The target is a bacterial cytidine deaminase, an enzyme that converts cytidine to uridine. The site on it combines a short beta strand with neighbouring helices and loops, and the binder is a nanobody of 125 residues.

Target sequence: MKLFTEQELVLSSQAVLSHSYSPYSKFKVGAALETSRFIYVGTNIENRSYGLTVCAERVAVFSAVANRDRTFRRLALSSNTKDFITPCGACLQVLSEFCDDLPILLVNCDGKVKKTSLKKLYPSPFVLKK

Starting nanobody: QVQLVESGGGSVQAGGSLRLSCAASGKTFNIAYYGWFRQAPGKEREGVAALFTLNGDTYYADSVKGRFTVSLDNAKNTVYLQMNSLKPEDTALYYCAATRVVYDAALDRSLYNYWGQGTQVTVSA

Modelled complex:
């Protein structure tokens, strides 16, 4: 059941772009994570030690989980460029902890939307052996 | 689809009080924040107060802290703004707003998707 329109999710991801902490790359990313209850948003938070940078979608996931909300429905990912930016492998692994698949909307700076999914982008996530 | 209808605006002398109401209807069960915003002539719309529906936490602009109180009646789906010790600087068009987005910047107007039409508050010296 869809509680939110696609447009609501896309606009939410775009609305937070200006909150990005990206002084080094100037590359801004906004994420909007739809759950069964709310939309959680995040922006990329760069560190001068680039390996410590936290991506927008992980910030959104952490916010949802910290509010005890773990039923993910859709993710929108916006950037300030014309490219359709996919989640990195680390972010895909984090998403896979909470769902087998997840529809993902990739949004460019012109508002164009490309649709994909967690399963399509990351079909064989790391799992712990028993 | 959420509809918001404000009421309770009017004219009052400095030091007086007013209570604004905002009746919410439609799909309200997953609203994350209700907020009050205001816009004085020639100025940008600014956040005044907000309430997080999950736990009842409230947020206030520094200029109104201690004077204004936001509250929610869940049974009536009605948000209130109690405005006490009013100053001429509080004169503005007051808007009720709602969002389904959870973000710590609760007074950031860019995160609100649903808006009322506004109610005028005029505070005379």
């Amino acid at each position: 059941m869809k509680l939110f329109t696609e447009q609501e999710l896309v606009l939410s991801s775009q609305a937070v772009l200006s909150h990005s902490y990206s002084p080094y790359s100037k590359f801004k990313v906004g994420a909007a994570l739809e759950t069964s209850r709310f939309i959680y948003v995040g922006t990329n938070i760069e560190n001068r030690s680039y390996g410590l940078t936290v991506c927008a979608e992980r910030v959104a996931v952490f916010s949802a989980v910290a509010n005890r909300d773990r039923t993910f429905r859709r993710l929108a990912l916006s950037s300030n460029t014309k490219d359709f930016i996919t989640p990195c492998g680390a972010c895909l692994q984090v998403l896979s902890e909470f769902c087998d698949d997840l529809p993902i909307l990739l949004v460019n700076c012109d508002g164009k939307v490309k649709k994909t999914s967690l399963k399509k982008l990351y079909p064989s996530p790391f799992v712990l052996k028993k | 689809q959420v509809q918001l209808v404000e009421s309770g605006g009017g004219s009052v002398q400095a030091g007086g009080s007013l209570r604004l109401s905002c009746a919410a209807s439609g799909k309200t069960f997953n609203i994350a924040y209700y907020g009050w915003f205001r816009q004085a002539p020639g100025k940008e719309r600014e956040g005044v107060a907000a309430l997080f529906t999950l736990n009842g936490d409230t947020y206030y602009a520094d200029s109104v802290k201690g004077r204004f109180t936001v509250s929610l009646d869940n049974a009536k789906n009605t948000v209130y703004l109690q405005m006490n010790s009013l100053k001429p600087e509080d004169t503005a068009l007051y808007y009720c707003a709602a969002t389904r987005v959870v973000y710590d910047a609760a007074l950031d107007r860019s995160l609100y998707n649903y808006w009322g039409q506004g109610t005028q508050v005029t505070v005379s010296a």

Residues are numbered sequentially along each chain, not by an antibody scheme. At the start, the nanobody's CDR3 loop pairs with the target strand I39 to V41 through backbone hydrogen bonds and reaches the helical residues E8 and H19. CDR1 meets target L3, F4 and F38, while CDR2 rests against target N67.

All structures and changes in binding here come from computation, not from measurement. Each variant is made from the best design so far, called the template, and compared with it. Mutations are always in the binder.

What does R100Y do in CDR3, where the arginine lies against target F4, forms a salt bridge with E8 and shares a backbone hydrogen bond with I39?

It is expected to help, and the variant becomes the template. Y100 keeps the backbone bond and packs against target F4, E8 and I39. Binder K27 and N30 also gain hydrogen bonds to the target backbone, at L3 and R37 respectively. The ring's fit and these new bonds may outweigh the lost salt bridge.

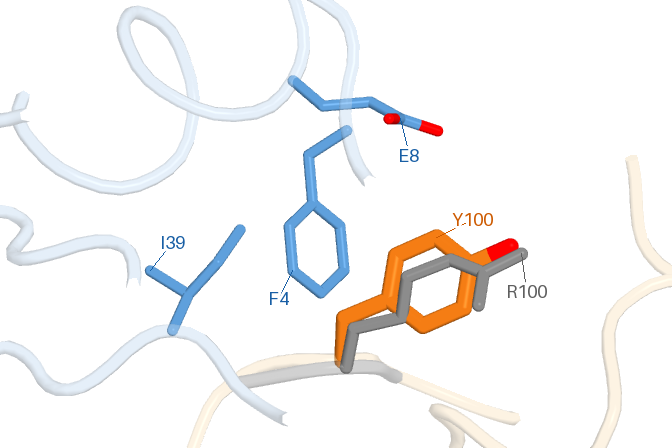
R100Y is shown with the old side chain in gray, the new one in orange and target F4, E8 and I39 in blue. Only one of the repeated predictions is pictured each time, with dashes for its possible hydrogen bonds; the text goes by what most predictions agree on, which may be fewer bonds.

How does V102S fare, given that this CDR3 valine sits against target F38 and Y40 and pairs with the backbone of I39?

The mutation is expected to hurt badly, and the variant cannot be placed on the target with confidence. Serine is smaller and polar, so it probably makes a poor partner for the two aromatic rings.

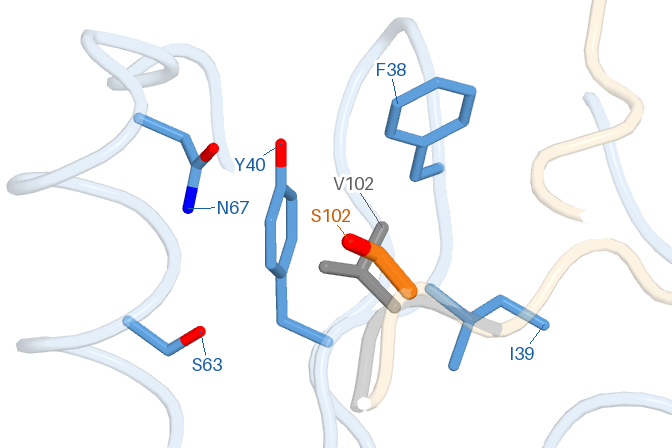
V102S is shown with target F38, I39, Y40, S63 and N67.

In CDR2, F52 only grazes target F38 and N67. What comes of adding a hydroxyl with F52Y?

Little change in binding is expected, and the template keeps F52. The tyrosine forms a hydrogen bond to target N67, but that may simply replace bonds both groups would otherwise make with water.

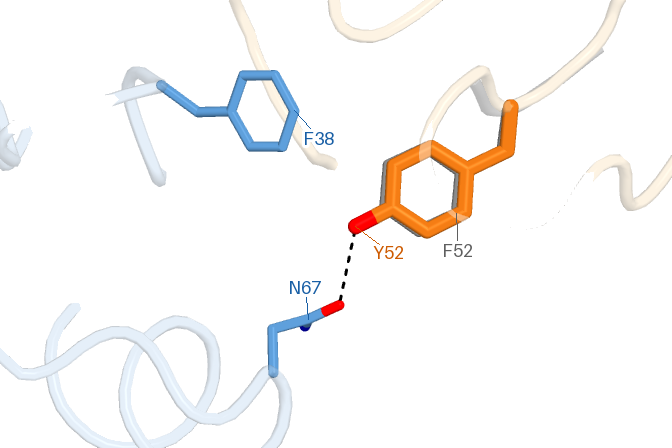
F52Y appears beside target F38 and N67.

What about T53E+Y103Q? T53 in CDR2 lightly touches target F38, while Y103 in CDR3 rests on H19 and V41 and hydrogen-bonds to H19.

Together they are expected to hurt a great deal, and no reliable pose emerges. The pair puts a charge near a hydrophobic ring and removes an aromatic contact, and this variant alone cannot say which matters.

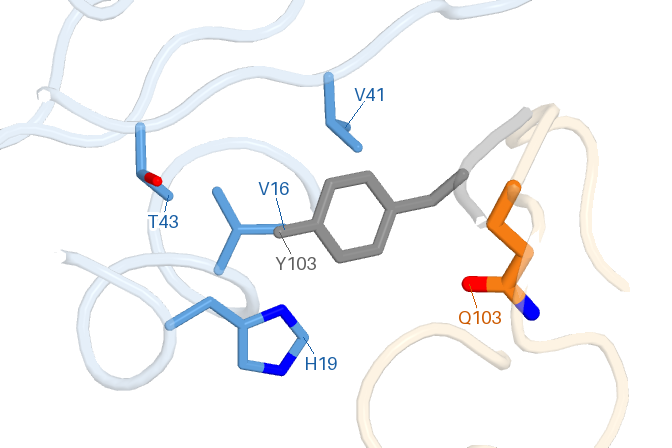
Y103Q is shown with target V16, H19, V41 and T43.

What happens with Y100N+Y114F, when Y100 contacts target F4, E8 and I39, and Y114, also in CDR3, hydrogen-bonds to E8?

The pair is expected neither to help nor to hurt, so it is not kept. N100 retains the F4 contact and the backbone bond to I39, F114 only brushes E8, and binder K27 loses its bond to target L3. These thinner contacts do not explain why the prediction holds level.

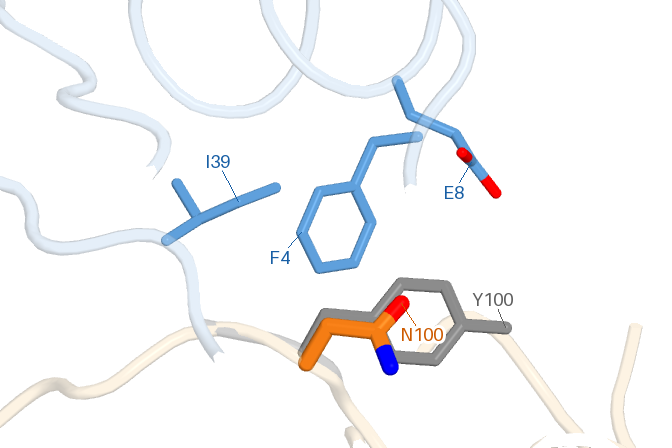
Y100N is drawn with target F4, E8 and I39.

What is the effect of Y103F, which takes the hydroxyl off a ring that lies on target H19 and V41 and hydrogen-bonds to H19?

Predicted binding stays about the same, and the template is unchanged. F103 sits against target V16, H19 and V41 without the hydrogen bond, which suggests that the bond contributes little.

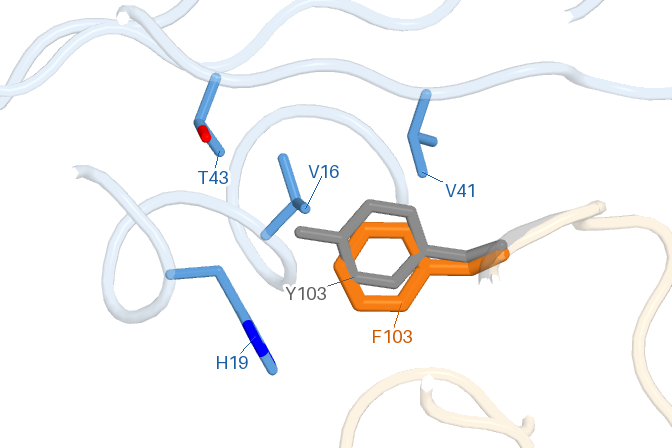
Y103F is seen near target V16, H19, V41 and T43.

And Y103N, which swaps that same ring on target H19 and V41 for a short amide?

This too is expected to make little difference, and Y103 stays. N103 touches only V41, and binder D108 loses its hydrogen bond to target H19. The aromatic ring at this position appears to be dispensable.

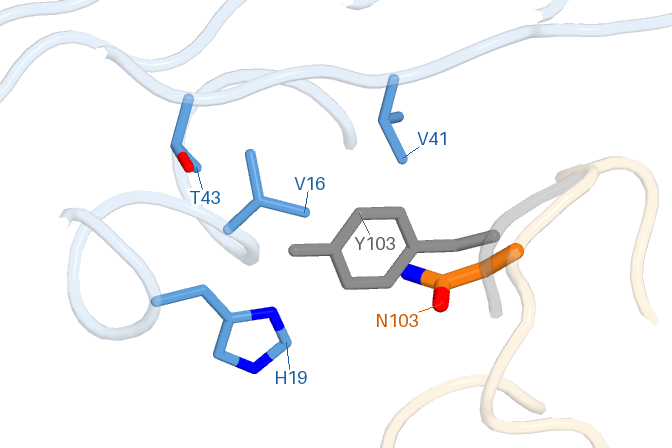
Y103N is shown among target V16, H19, V41 and T43.

S110 in CDR3 makes glancing contact with target A15. What does S110G do?

No real gain or loss is expected, so the serine remains. Glycine makes the same faint contact, and the serine side chain probably adds little to the interface.

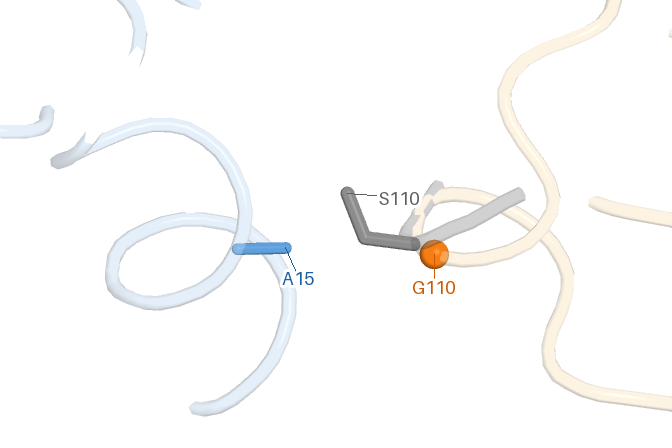
S110G appears next to target A15.

How does T53E behave on its own, at the threonine that skims target F38?

It is expected to hurt severely, leaving no dependable pose. This mutation is therefore enough to account for the result of T53E+Y103Q. A longer, charged side chain may be hard to accommodate near F38, or it may disturb the shape of CDR2.

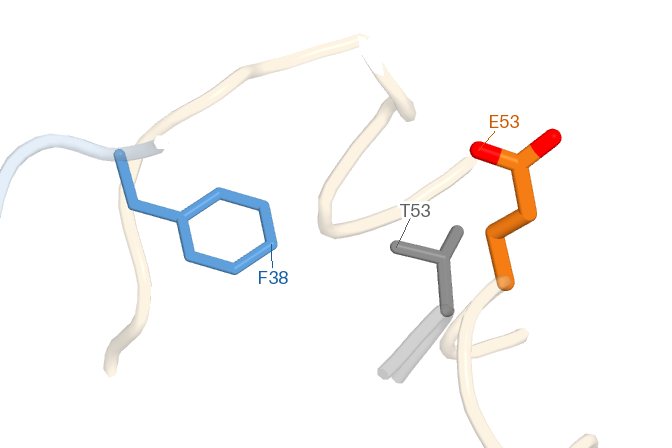
T53E is shown with target F38.

What if Y100D puts an aspartate in place of the ring that meets target F4, E8 and I39?

This variant is expected to hurt binding greatly, and its position on the target is uncertain. Repulsion from target E8 is a plausible cause, since asparagine, similar in size but neutral, is tolerated here alongside Y114F.

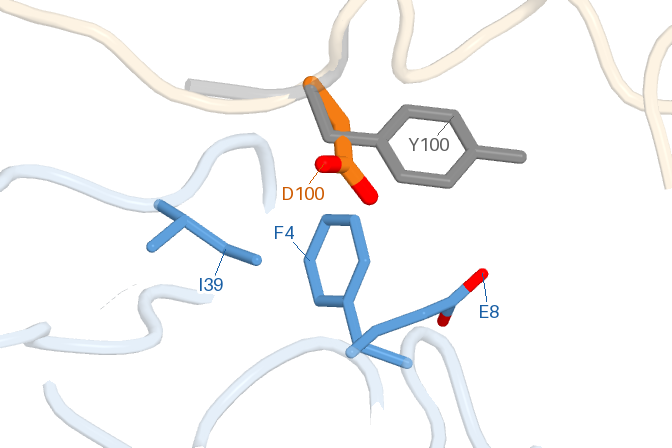
Y100D is laid onto the earlier design's pose, with target F4, E8 and I39.

What does T28I+L111F bring? T28 in CDR1 has no consistent contact with the target, and L111 in CDR3 just reaches target A15.

The pair is expected to help, and both mutations enter the template. I28 still makes no lasting contact, whereas F111 settles against target A15, V16 and H19. A broad ring covering this largely nonpolar helical patch is the likelier source of the gain, though neither mutation is tested alone.

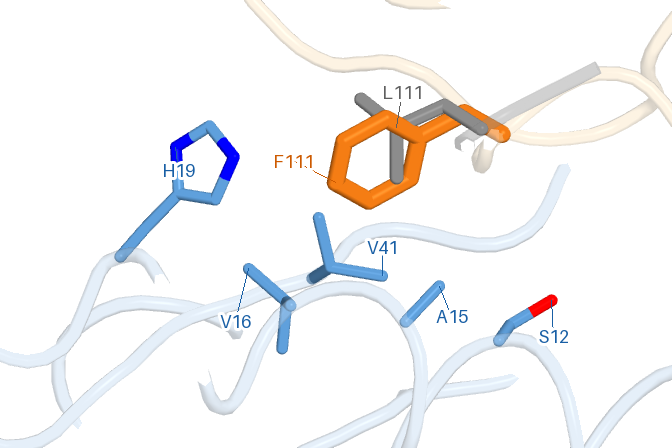
L111F is drawn with target S12, A15, V16, H19 and V41.

In this template, Y103 lies against target V16, H19 and V41 and hydrogen-bonds to H19. What follows from Y103P?

Binding is expected to be roughly unchanged, and the proline is not adopted. P103 has no stable contact with the target, while binder D104 picks up a hydrogen bond to H19. That bond may compensate, but the result also fits the tolerance already seen at position 103.

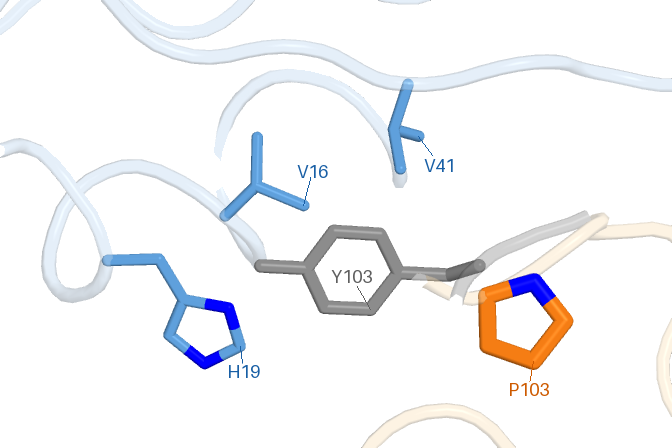
Y103P is shown beside target V16, H19 and V41.

How does I31L+V102Y compare? I31 in CDR1 grazes target F38, and V102 contacts F38 and Y40 while bonding to the backbone of I39.

The combination is expected to hurt sharply. Both new residues keep the contacts of the old ones, and binder L54 loses touch with target N67, which hardly explains so large a drop. Tyrosine may be too bulky at 102, or leucine may shift CDR1, but the two effects cannot be separated.

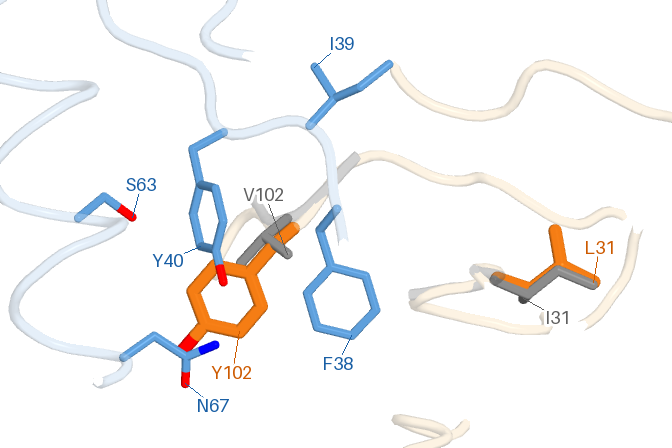
I31L+V102Y is shown with target F38, I39, Y40, S63 and N67.

A32 in CDR1 sits against target F38. What happens when A32W makes it a tryptophan?

The change is expected to hurt heavily, and no convincing pose is found. The space beside F38 probably holds a methyl group but not a large double ring.

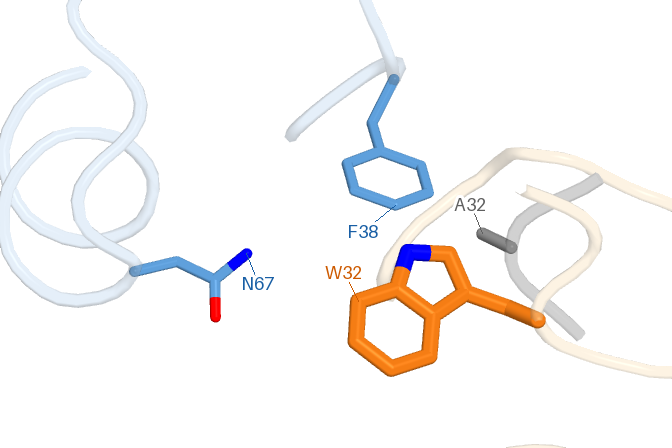
A32W appears with target F38 and N67.

What about N113M, at a CDR3 asparagine that makes no regular contact with the target?

This mutation is expected to help and joins the template. M113 packs against target E8, although binder L54 loses its contact with N67. The longer, flexible methionine may gain by covering the nonpolar stem of the glutamate.

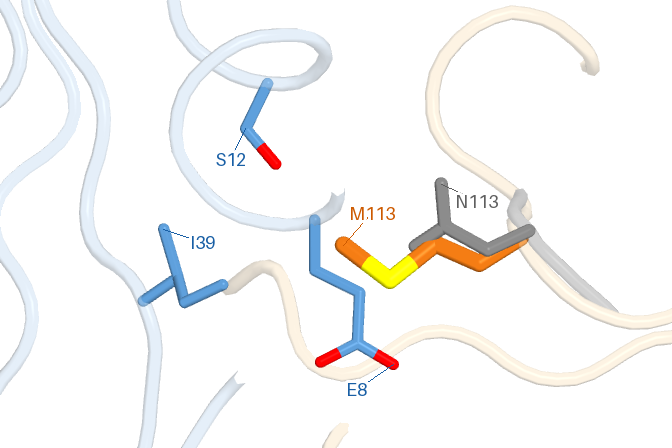
N113M is drawn with target E8, S12 and I39.

What does Y100I do, replacing the tyrosine that rests on target F4, E8 and I39 and pairs with the I39 backbone?

It is expected to hurt by a wide margin. I100 keeps the same partners and the backbone bond, and binder F29 gains a contact with target R37, so the contacts do not account for the loss. Isoleucine branches close to the backbone and may fit this spot poorly.

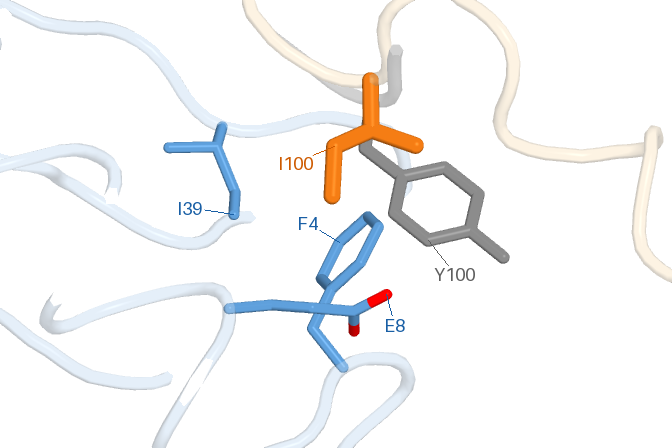
Y100I is seen with target F4, E8 and I39.

How does Y100R fare in the current template, exchanging the ring on target F4, E8 and I39 for the original arginine?

The reversal is expected to hurt, so Y100 stays. R100 restores the salt bridge with E8 and keeps the F4 contact and backbone bond, but it no longer packs against I39, and binder K27 loses its bond to target L3. As with R100Y, the charge pair seems worth less than the arrangement tyrosine supports.

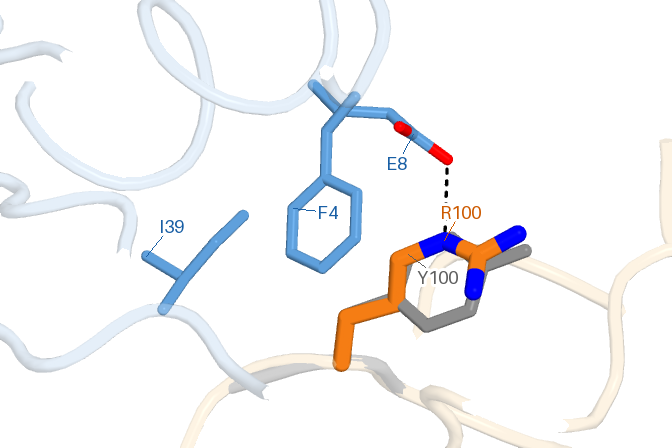
Y100R is shown near target F4, E8 and I39.

F111 covers target A15, V16 and H19. What is the effect of F111Y?

The added hydroxyl is expected to hurt, and the template keeps F111. Y111 holds the same contacts and adds a hydrogen bond to H19. Drawing a polar group out of water onto this patch may cost more than the bond returns.

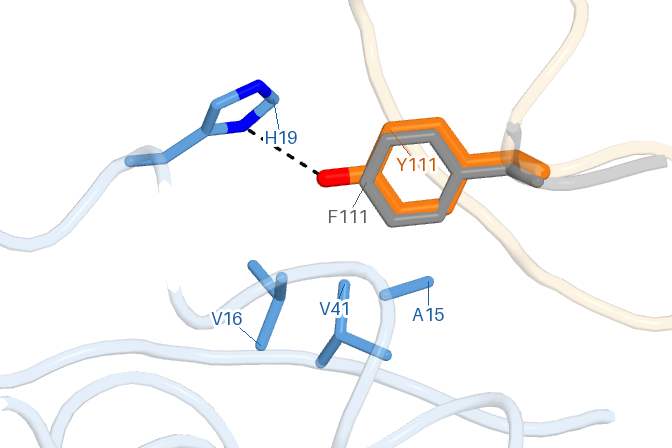
F111Y appears with target A15, V16, H19 and V41.

The best design overall carries T28I+R100Y+L111F+N113M. It is predicted to bind far better than the starting nanobody, and its interface is modelled with confidence.

Final nanobody: QVQLVESGGGSVQAGGSLRLSCAASGKIFNIAYYGWFRQAPGKEREGVAALFTLNGDTYYADSVKGRFTVSLDNAKNTVYLQMNSLKPEDTALYYCAATYVVYDAALDRSFYMYWGQGTQVTVSA

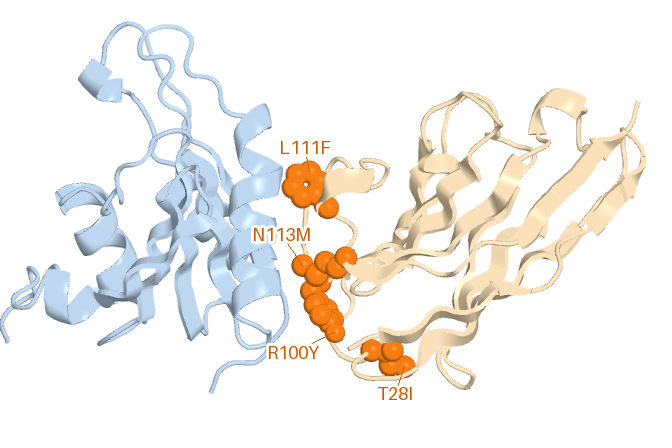
The whole final complex has the target in pale blue, the binder in pale orange and the side chains that differ from the start as orange spheres.

What, then, does this target want from a binder?

The predictions favor a CDR3 that pairs with the backbone of target I39 through positions 100 and 102, surrounded by well-fitted, mostly nonpolar side chains. Tyrosine suits position 100, against target F4, E8 and I39, and valines at 101 and 102 cover the target from F38 to V41. On the helical side, the favored design has phenylalanine at 111 over target A15, V16 and H19, and methionine at 113 against E8. CDR1 adds hydrogen bonds from K27 and N30 to the target backbone, and the small binder residues A32 and T53 are best retained near target F38.

The predictions disfavor aspartate or isoleucine at 100, and arginine less strongly. They also count against serine at 102, glutamate at 53, tryptophan at 32, tyrosine at 111 and the pair I31L+V102Y. Position 103 accepts quite different side chains, and 52 and 110 each tolerate the modest change tried. An extra side-chain hydrogen bond or salt bridge does not by itself improve predicted binding at this site, where shape and fit appear to matter more.